Single and combined changes in a nanobody against the RDD family membrane protein YckC

The target is the putative RDD family membrane protein YckC from Planococcus, of which the sequence shown may be one domain: MNELTKKRLKAMLIDMAVSSAVSAALEPLVKKKVKTGFVPNVIMPSVVLWGLEAAEIGLAGQTLGQKAMGIKIVTADGGKPTTAQLLKRAMHRDSLSSMSYLKDRKSFEGNGGAVFPHDRYAGTLVKKL

The starting nanobody, with both chains numbered sequentially from the first residue shown: QVQLQESGGGLVQPGGSLRLSCAASGDTSRILGVGWYRQAPGHQRELVAVKPGRVDTDYTESVKGRFTISRDNARKMVYLQMNSLKPEDTAVYYCNAIAPGRPSPDPAAYDYWGQGTQVTVSS

Predicted complex (target, then binder):
């Protein structure tokens, strides 16, 4: 696993920990309004994760994990990704990309880890700072 | 779709130089990144140089300072300038491009490869 891929993995783990903490803080409010376990246990954590990613990148240019690891999501021209690109990226990441890594690690780590399958789908890439 | 065609390979003496070219055709405006890989007999294909987007380049340690990747978007060309060539650099060199596509669990669905060009450095 190359250096950039390690940084991306560590950043993702940090972001998941932050997202989990936010979800735990919001859980009591969601359970008061929604009685089924599916919404507070599956839907809300996903919305929190994706929402935090989009908000952090939109406001600060990086998630907390990305800042900690010195990486940034950009478009091919070095610009800021749109909200639509970030949502497409997150949907692919959390559905298809996990299986892709096990299927073909070399192809998964495109351009030395700068372009994972979810980046390819969304039209983004990750750069070192 | 993107199609890639390599050229510029050949036989060279140690210390010599070659410039590999990769002509891109098709929907080249959506290419996210380009790269060069190589495969020597009996070895797996290995990364040589990559250029994600227009920002950074990265190289495998064995070629740093000797090889340079570049991209000319106007001519739709990707280059690999190889200097100070060593017998260890003997391999088939492949041009690679990565572009957006439909969602797929297969990471290779987004990769485009050329046919390869042979580089031989005599010992």
């Amino acid at each position: 696993m190359n250096e950039l891929t390690k940084k991306r993995l560590k950043a993702m783990l940090i972001d998941m920990a932050v997202s989990s903490a936010v979800s735990a803080a919001l859980e009591p409010l969601v359970k008061k309004k929604v009685k089924t376990g599916f919404v507070p246990n599956v839907i809300m954590p996903s919305v929190v994760l994706w929402g935090l990613e989009a908000a952090e990148i939109g406001l600060a240019g990086q998630t907390l994990g990305q800042k900690a690891m010195g990486i940034k999501i950009v478009t091919a021209d070095g610009g800021k990704p749109t909200t639509a690109q970030l949502l497409k990226r997150a949907m692919h990441r959390d559905s298809l990309s996990s299986m892709s890594y096990l299927k073909d690690r070399k192809s998964f780590e495109g351009n030395g880890g700068a372009v994972f399958p979810h980046d390819r789908y969304a039209g983004t890439l990750v750069k070192k700072l | 779709q993107v199609q890639l065609q390599e050229s510029g390979g050949g036989l060279v003496q140690p210390g010599g130089s070659l410039r590999l070219s990769c002509a891109a055709s098709g929907d080249t405006s959506r290419i996210l990144g380009v790269g060069w890989y190589r495969q020597a007999p009996g070895h797996q294909r290995e990364l040589v140089a990559v250029k994600p987007g227009r920002v950074d380049t990265d190289y495998t340690e064995s070629v740093k300072g000797r090889f340079t990747i570049s991209r000319d978007n106007a001519r739709k060309m990707v280059y690999l300038q190889m200097n100070s060539l060593k017998p260890e650099d003997t391999a088939v060199y492949y041009c690679n491009a990565i572009a957006p596509g439909r969602p797929s669990p297969d990471p290779a669905a987004y990769d485009y490869w050329g046919q390869g060009t042979q580089v031989t450095v005599s010992s």

No binding measurement enters this account; the structures and the effects of every change are computed predictions.

Trial 1. The starting nanobody is the first reference, and the change is I98Q, in CDR3. Predicted consequence of I98Q: weakened binding. In the reference, the binder's I98 lies against target residues G110, N111, V115 and R120. With Q98 the model settles on no dependable placement, so the new contacts cannot be described. A likely reason is polarity: glutamine is a poor substitute for a greasy side chain in a packed spot. I98 stays.

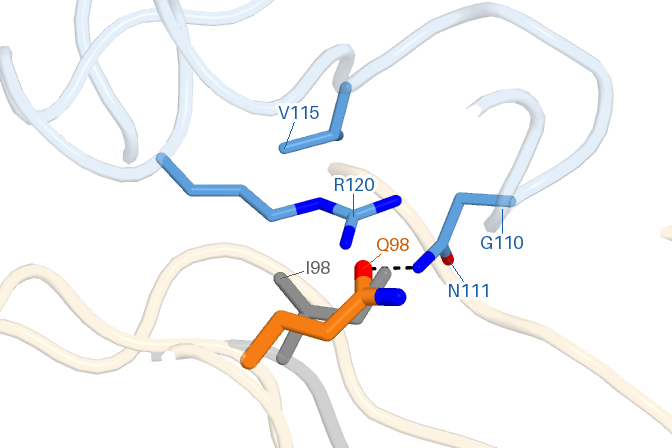
Close-up of I98Q, with the old side chain in gray, the new one in orange and target residues G110, N111, V115 and R120 in blue. Only one of the repeated predictions is pictured each time, with dashes for its possible hydrogen bonds; the discussion ignores those that don't recur across predictions.

Trial 2. Three changes are made together: G53L in CDR2, and P107V and Y110W in CDR3. So, the G53L, P107V, Y110W variant versus the reference: the variant is predicted to bind much more weakly. Before the changes, the binder's G53 only grazes target residues A76 and L125. P107 packs against S100, D104, S107 and F108 of the target and hydrogen-bonds to R120 through its own backbone, while Y110 hydrogen-bonds to H92 and packs on P117 and R120. The new side chains have no reliable modelled position, and the trial cannot say which of the three does the damage. The reference is unchanged.

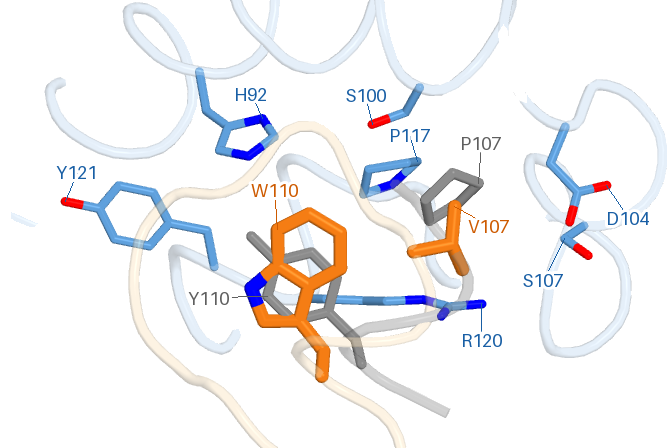
Close-up of P107V and Y110W, with target residues H92, S100, D104, S107, P117, R120 and Y121.

Trial 3. The change is Y110T, in CDR3. If this binder is edited by Y110T, it is predicted to bind the target far more strongly. The tyrosine's hydrogen bond to target residue H92 and its packing on P117 and R120 disappear, and T110 makes a hydrogen bond to R120 instead. Elsewhere, the binder's G101 gains a backbone-to-backbone hydrogen bond with R120, and L32 shifts its packing from R120 to V115. The gain comes despite fewer contacts at position 110 itself, perhaps because a small polar side chain meets R120 without the bulk of an aromatic ring. The Y110T design becomes the reference.

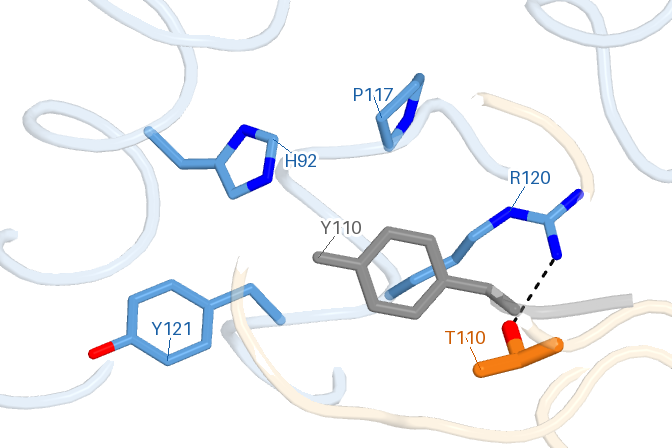
Close-up of Y110T, with target residues H92, P117, R120 and Y121.

Trial 4. The change is D58E, in CDR2. Binding by the D58E variant is predicted to resemble that of the reference. D58 forms a salt bridge with target residue K128, and E58 forms the same one. Both side chains carry a negative charge, which is probably what matters opposite a lysine; the extra length of glutamate brings no visible advantage. D58 is kept.

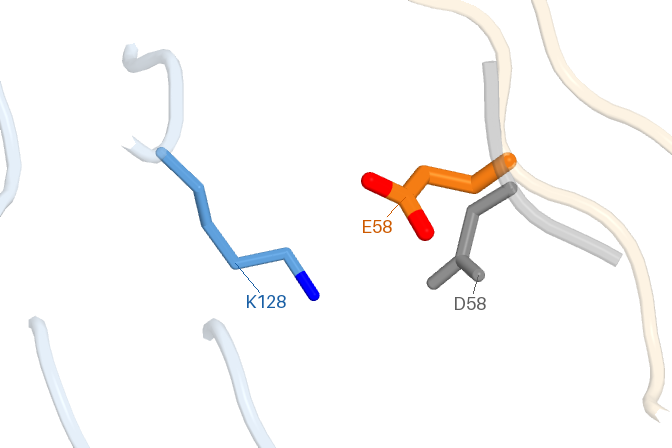
Close-up of D58E, with target residue K128.

Trial 5. The change is V55I, in CDR2. Predicted affinity of the binder for the target following V55I, with the reference for comparison, is maintained. V55 only brushes target residue K127, and I55 only brushes G78. The binder's P52 picks up packing on L125 while L32 loses its packing on V115. Isoleucine is slightly larger than valine and equally hydrophobic, but at a position with so little contact the added bulk seems to find nothing to fill. V55 is kept.

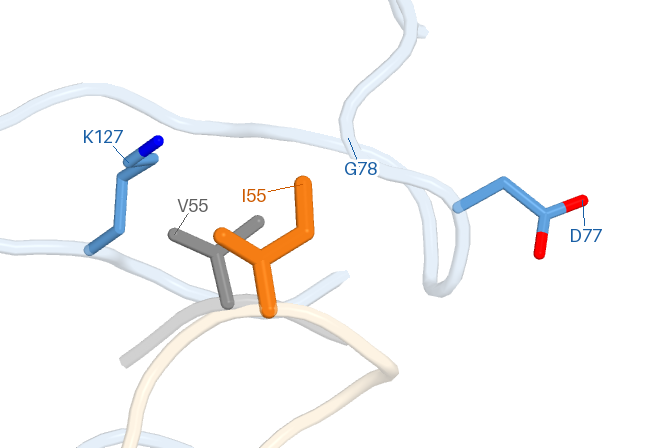
Close-up of V55I, with target residues D77, G78 and K127.

Trial 6. The change is P100Q, in CDR3. Predicted effect on affinity, P100Q: beneficial. The proline does little more than graze target residue R120. The Q100 side chain hydrogen-bonds to the backbone of Y121 and packs on G123. Other contacts move too: the binder's D111 gains a hydrogen bond to S107, P52 packs on L125, and L32 returns to R120, while L32 and I98 both lose V115. The improvement plausibly rests on polarity, since glutamine can hydrogen-bond through its side chain and proline cannot. P100Q joins Y110T in the reference.

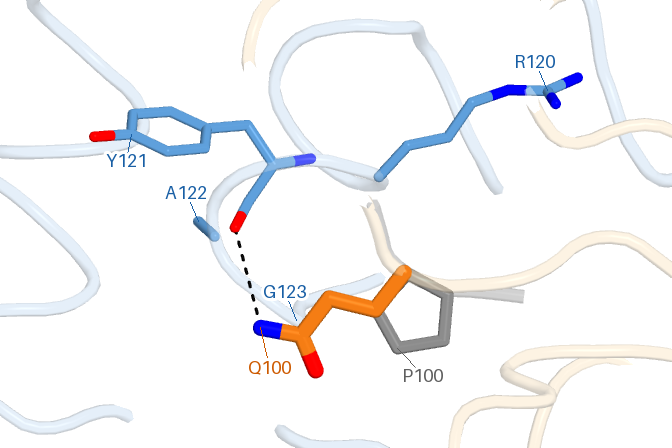
Close-up of P100Q, with target residues R120, Y121, A122 and G123.

Trial 7. Three changes are made together: G33A in CDR1, and A108S and D111Q in CDR3. Predicted consequence of G33A, A108S, D111Q: strengthened binding. A33 now packs on target residue N111, which G33 merely touched. Position 108 stays marginal, with S108 near S107 only. D111 gives up its salt bridge with R120 and its hydrogen bond to S107, and the Q111 side chain hydrogen-bonds to the backbone of S107 instead. In CDR2, the binder's D56 gains a salt bridge with K127 and V55 packs on D77, though P52 no longer packs on N111. The three changes arrive together, so their separate contributions remain unknown; what can be said is that losing the D111 salt bridge is tolerated in this combination. All three enter the reference.

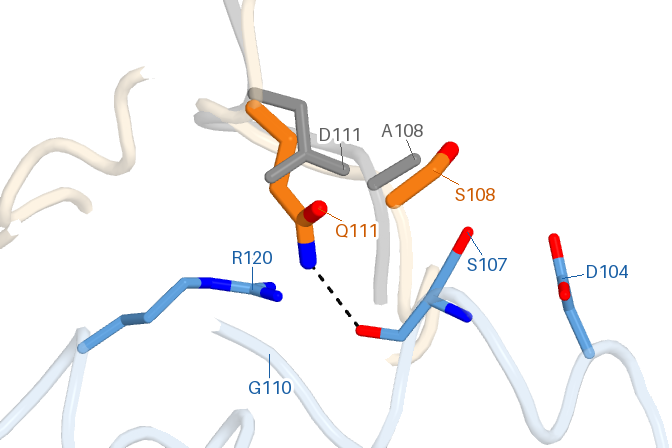
Close-up of D111Q and A108S, with target residues D104, S107, G110 and R120.

Trial 8. The change is P105Y, in CDR3. So, the P105Y variant versus the reference: the two are predicted to bind about equally well. P105 packs on target residue L96 and hydrogen-bonds to S100 through its backbone. Y105 still packs on L96, but the backbone hydrogen bond is gone. The aromatic ring may offset that loss with its larger hydrophobic surface, though the contacts do not prove it. P105 is kept.

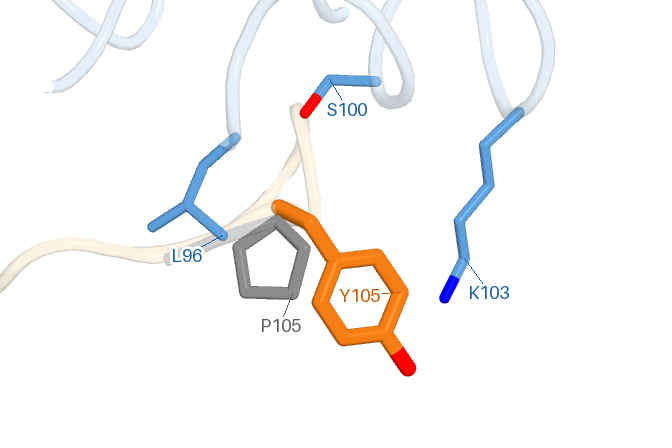
Close-up of P105Y, with target residues L96, S100 and K103.

Trial 9. The change is I98V, in CDR3. If this binder is edited by I98V, it is predicted to bind the target less strongly. I98 reaches target residues G110, N111, V115 and R120; V98 keeps only V115 and R120. The binder's S104 gains a backbone hydrogen bond to S100, but L32 and P52 both lose L125, and V55 loses D77. Valine is hydrophobic but smaller, so it probably fills this spot less completely than isoleucine. I98 stays.

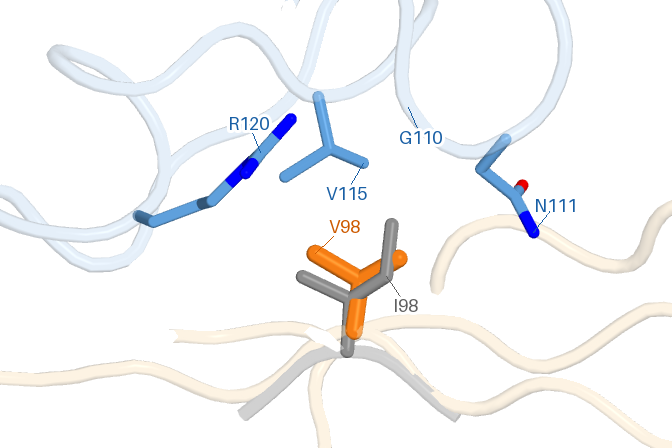
Close-up of I98V, with target residues G110, N111, V115 and R120.

Trial 10. The change is P103I, in CDR3. Binding by the P103I variant is predicted to be on a par with that of the reference. P103 packs on target residue Y121; I103 keeps that contact and adds H92 and L96. Both side chains are hydrophobic, which seems to be enough here, and the wider contact does not turn into a predicted gain. P103 is kept.

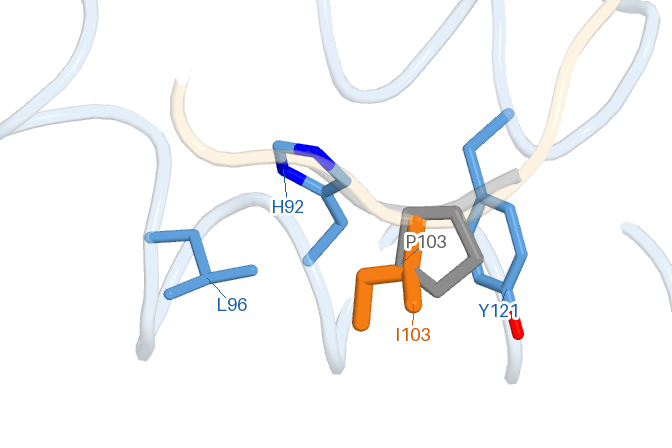
Close-up of P103I, with target residues H92, L96 and Y121.

Trial 11. Three changes are made together, all in CDR2: V50L, D56G and D58K. Predicted affinity of the binder for the target following V50L, D56G, D58K, with the reference for comparison, decreases. L50 packs on target residue N111 just as V50 does. The salt bridges from D56 to K127 and from D58 to K128 both vanish, and neither G56 nor K58 holds a steady contact with the target. L32, V55 and the backbone of D106 also lose contacts. Removing two negative charges that face lysines, and putting a positive one in place of the second, is a reasonable explanation, but the trial does not separate the three changes. The reference is unchanged.

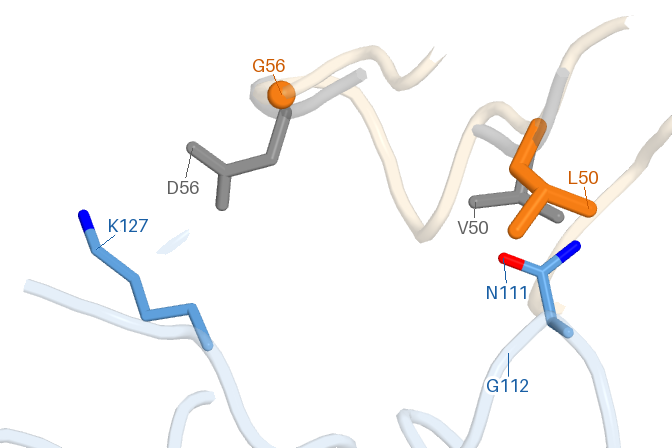
Close-up of V50L and D56G, with target residues N111, G112 and K127.

Trial 12. The change is P52I, in CDR2. Predicted effect on affinity, P52I: detrimental. I52 packs on target residues A114 and L125, exactly as P52 does, so the direct contacts do not explain the loss. The differences lie nearby, around N111: the binder's A33 no longer packs on it and the V34 backbone hydrogen bond to it is lost, while Y37 gains hydrogen bonds to both its side chain and its backbone. L32 also moves from L125 to V115. The bulkier isoleucine may disturb these neighbours. P52 stays.

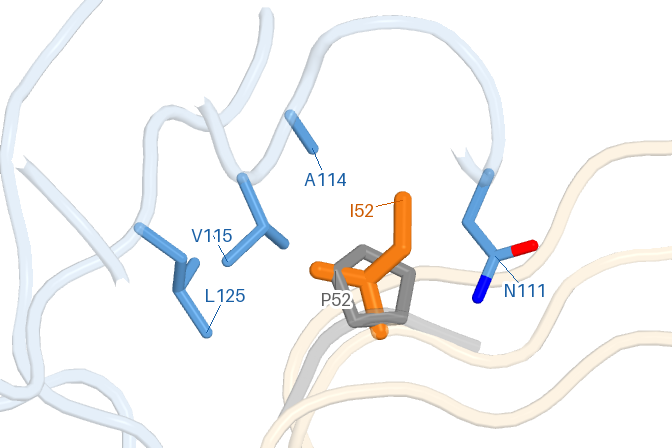
Close-up of P52I, with target residues N111, A114, V115 and L125.

Trial 13. The change is P105M, in CDR3. Predicted consequence of P105M: preserved binding. M105 keeps the packing on target residue L96 and adds M99, but loses the backbone hydrogen bond to S100. Methionine is long and hydrophobic, so its added packing may balance the lost hydrogen bond. P105 is kept.

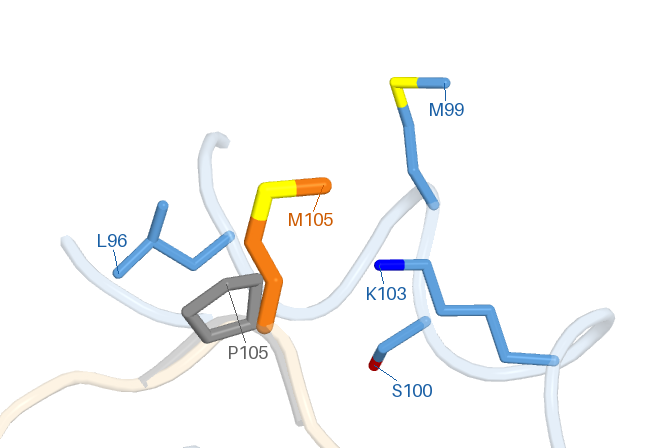
Close-up of P105M, with target residues L96, M99, S100 and K103.

Trial 14. The change is G101N, in CDR3. So, the G101N variant versus the reference: the variant is predicted to bind far more weakly. G101 shares a backbone-to-backbone hydrogen bond with target residue R120, whereas N101 has no steady contact with the target. The binder's D106 also loses its backbone hydrogen bond to R120, L32 loses L125 and V55 loses D77. Glycine has no side chain, and the likely problem is that asparagine's extra bulk does not fit where the loop runs close to R120. G101 stays.

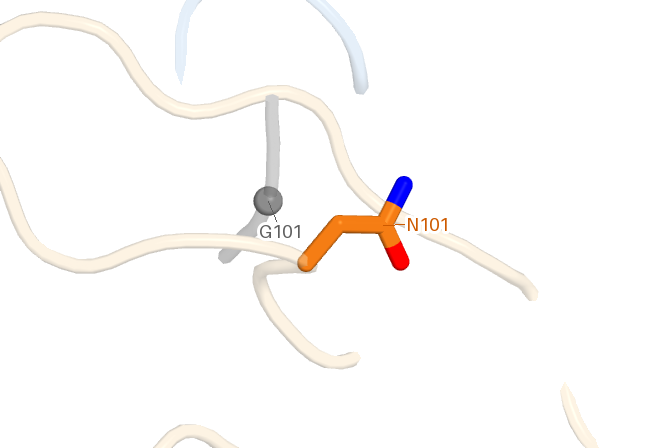
Close-up of G101N, with the old binder laid onto the new pose and no target residue close enough to be drawn.

Trial 15. The change is V34I, in CDR1. If this binder is edited by V34I, it is predicted to bind the target much less strongly. The backbone hydrogen bond from position 34 to target residue N111 survives. Elsewhere, the binder's D56 loses its salt bridge with K127, L32 loses L125, V55 moves from D77 to K127, and R54 adds packing on D77. The lost salt bridge may contribute, but the contacts do not fully account for so large a drop from so small an increase in size. V34 stays.

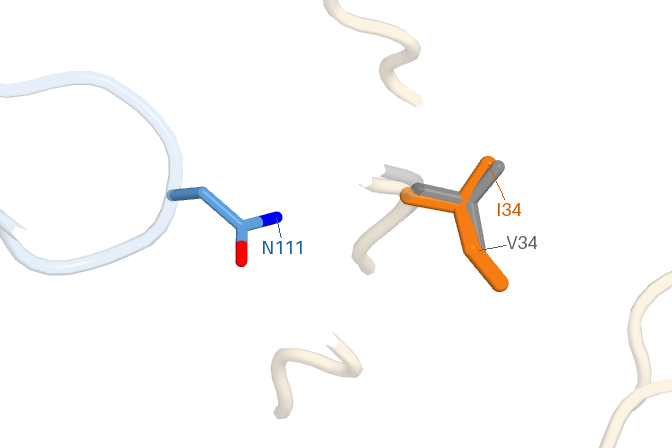
Close-up of V34I, with target residue N111.

Trial 16. Three changes are made together: P52A in CDR2, and Q100P and T110Y in CDR3. Binding by the P52A, Q100P, T110Y variant is predicted to trail that of the reference by a wide margin. A52 only skims target residues A114 and L125, where P52 packs. P100 loses the side-chain hydrogen bond to the backbone of Y121 and the packing on G123. Y110 regains its hydrogen bond to H92 and packs on P117, R120 and Y121, yet this richer set of contacts does not rescue the design. The binder's R54 also loses its salt bridge with D77. Two of the changes undo those of trials 3 and 6, so the direction is consistent with both, but P52A may share the blame. The reference is unchanged.

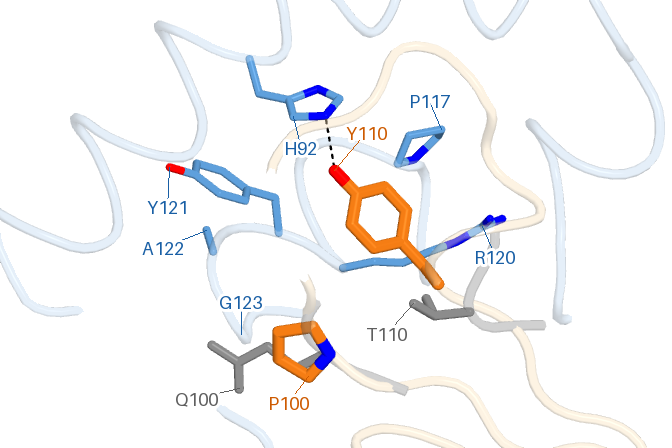
Close-up of T110Y and Q100P, with target residues H92, P117, R120, Y121, A122 and G123.

Trial 17. The change is A99R, in CDR3. Predicted affinity of the binder for the target following A99R, with the reference for comparison, is essentially unchanged. A99 barely reaches target residue R120, and R99 gets no further. Arginine adds length and positive charge, but without a firm contact, and beside another arginine, it has no evident partner. A99 is kept.

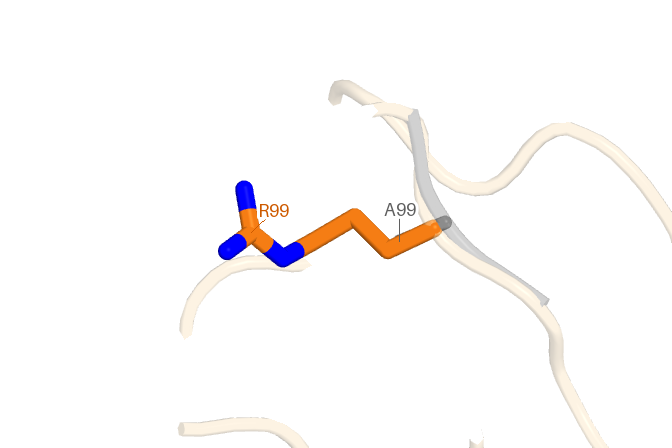
Close-up of A99R, with no target residue close enough to be drawn.

The best design overall is therefore the reference set in trial 7, which carries Y110T, P100Q, G33A, A108S and D111Q and is predicted to bind far more strongly than the starting nanobody: QVQLQESGGGLVQPGGSLRLSCAASGDTSRILAVGWYRQAPGHQRELVAVKPGRVDTDYTESVKGRFTISRDNARKMVYLQMNSLKPEDTAVYYCNAIAQGRPSPDPSATQYWGQGTQVTVSS

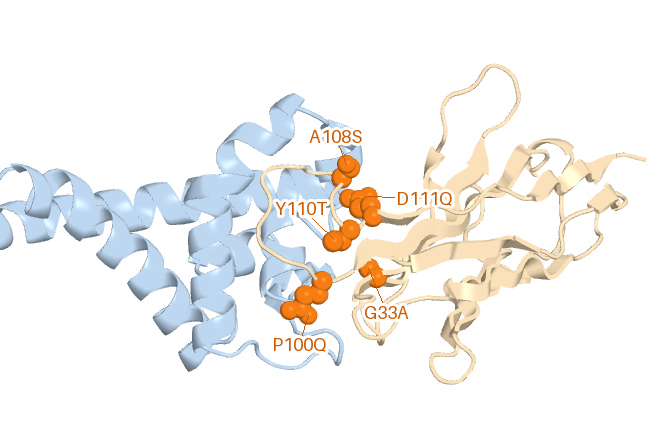
The whole final complex, with the target in pale blue, the binder in pale orange and the side chains that differ from the start as orange spheres.

What this target wants from a binder

The predictions favor a CDR3 that combines one well-fitted hydrophobic anchor with close backbone contact to target residue R120. Position 98 needs isoleucine: valine is too small and glutamine too polar. Position 101 favors glycine, and asparagine there is strongly disfavored. Position 110 favors small, polar threonine over tyrosine, even though tyrosine makes more contacts; tryptophan appears only in a failed combination. Position 100 favors glutamine, whose side chain reaches the backbone of Y121.

In CDR2, the predictions favor negative charge facing the target's lysines. At position 58, aspartate and glutamate serve equally well against K128. Aspartate at 56 pairs with K127, but its value is inferred only from combined changes and accompanying shifts. Proline suits position 52, where isoleucine is worse despite equal packing. In CDR1, valine at 34 should not be enlarged to isoleucine. Alanine at 33, serine at 108 and glutamine at 111 are favored as a set, with no evidence for any one alone.

Other positions are more forgiving. Position 103 accepts proline or isoleucine, position 105 accepts proline, tyrosine or methionine, and changes at 55 and 99 make little difference. P107 and R54 make extensive or charged contacts in the final model, but neither is tested by a change of its own, so keeping them is a cautious choice. The broader lesson is to avoid judging a change by its number of contacts: here, fit, charge and an undisturbed neighbourhood appear to matter more.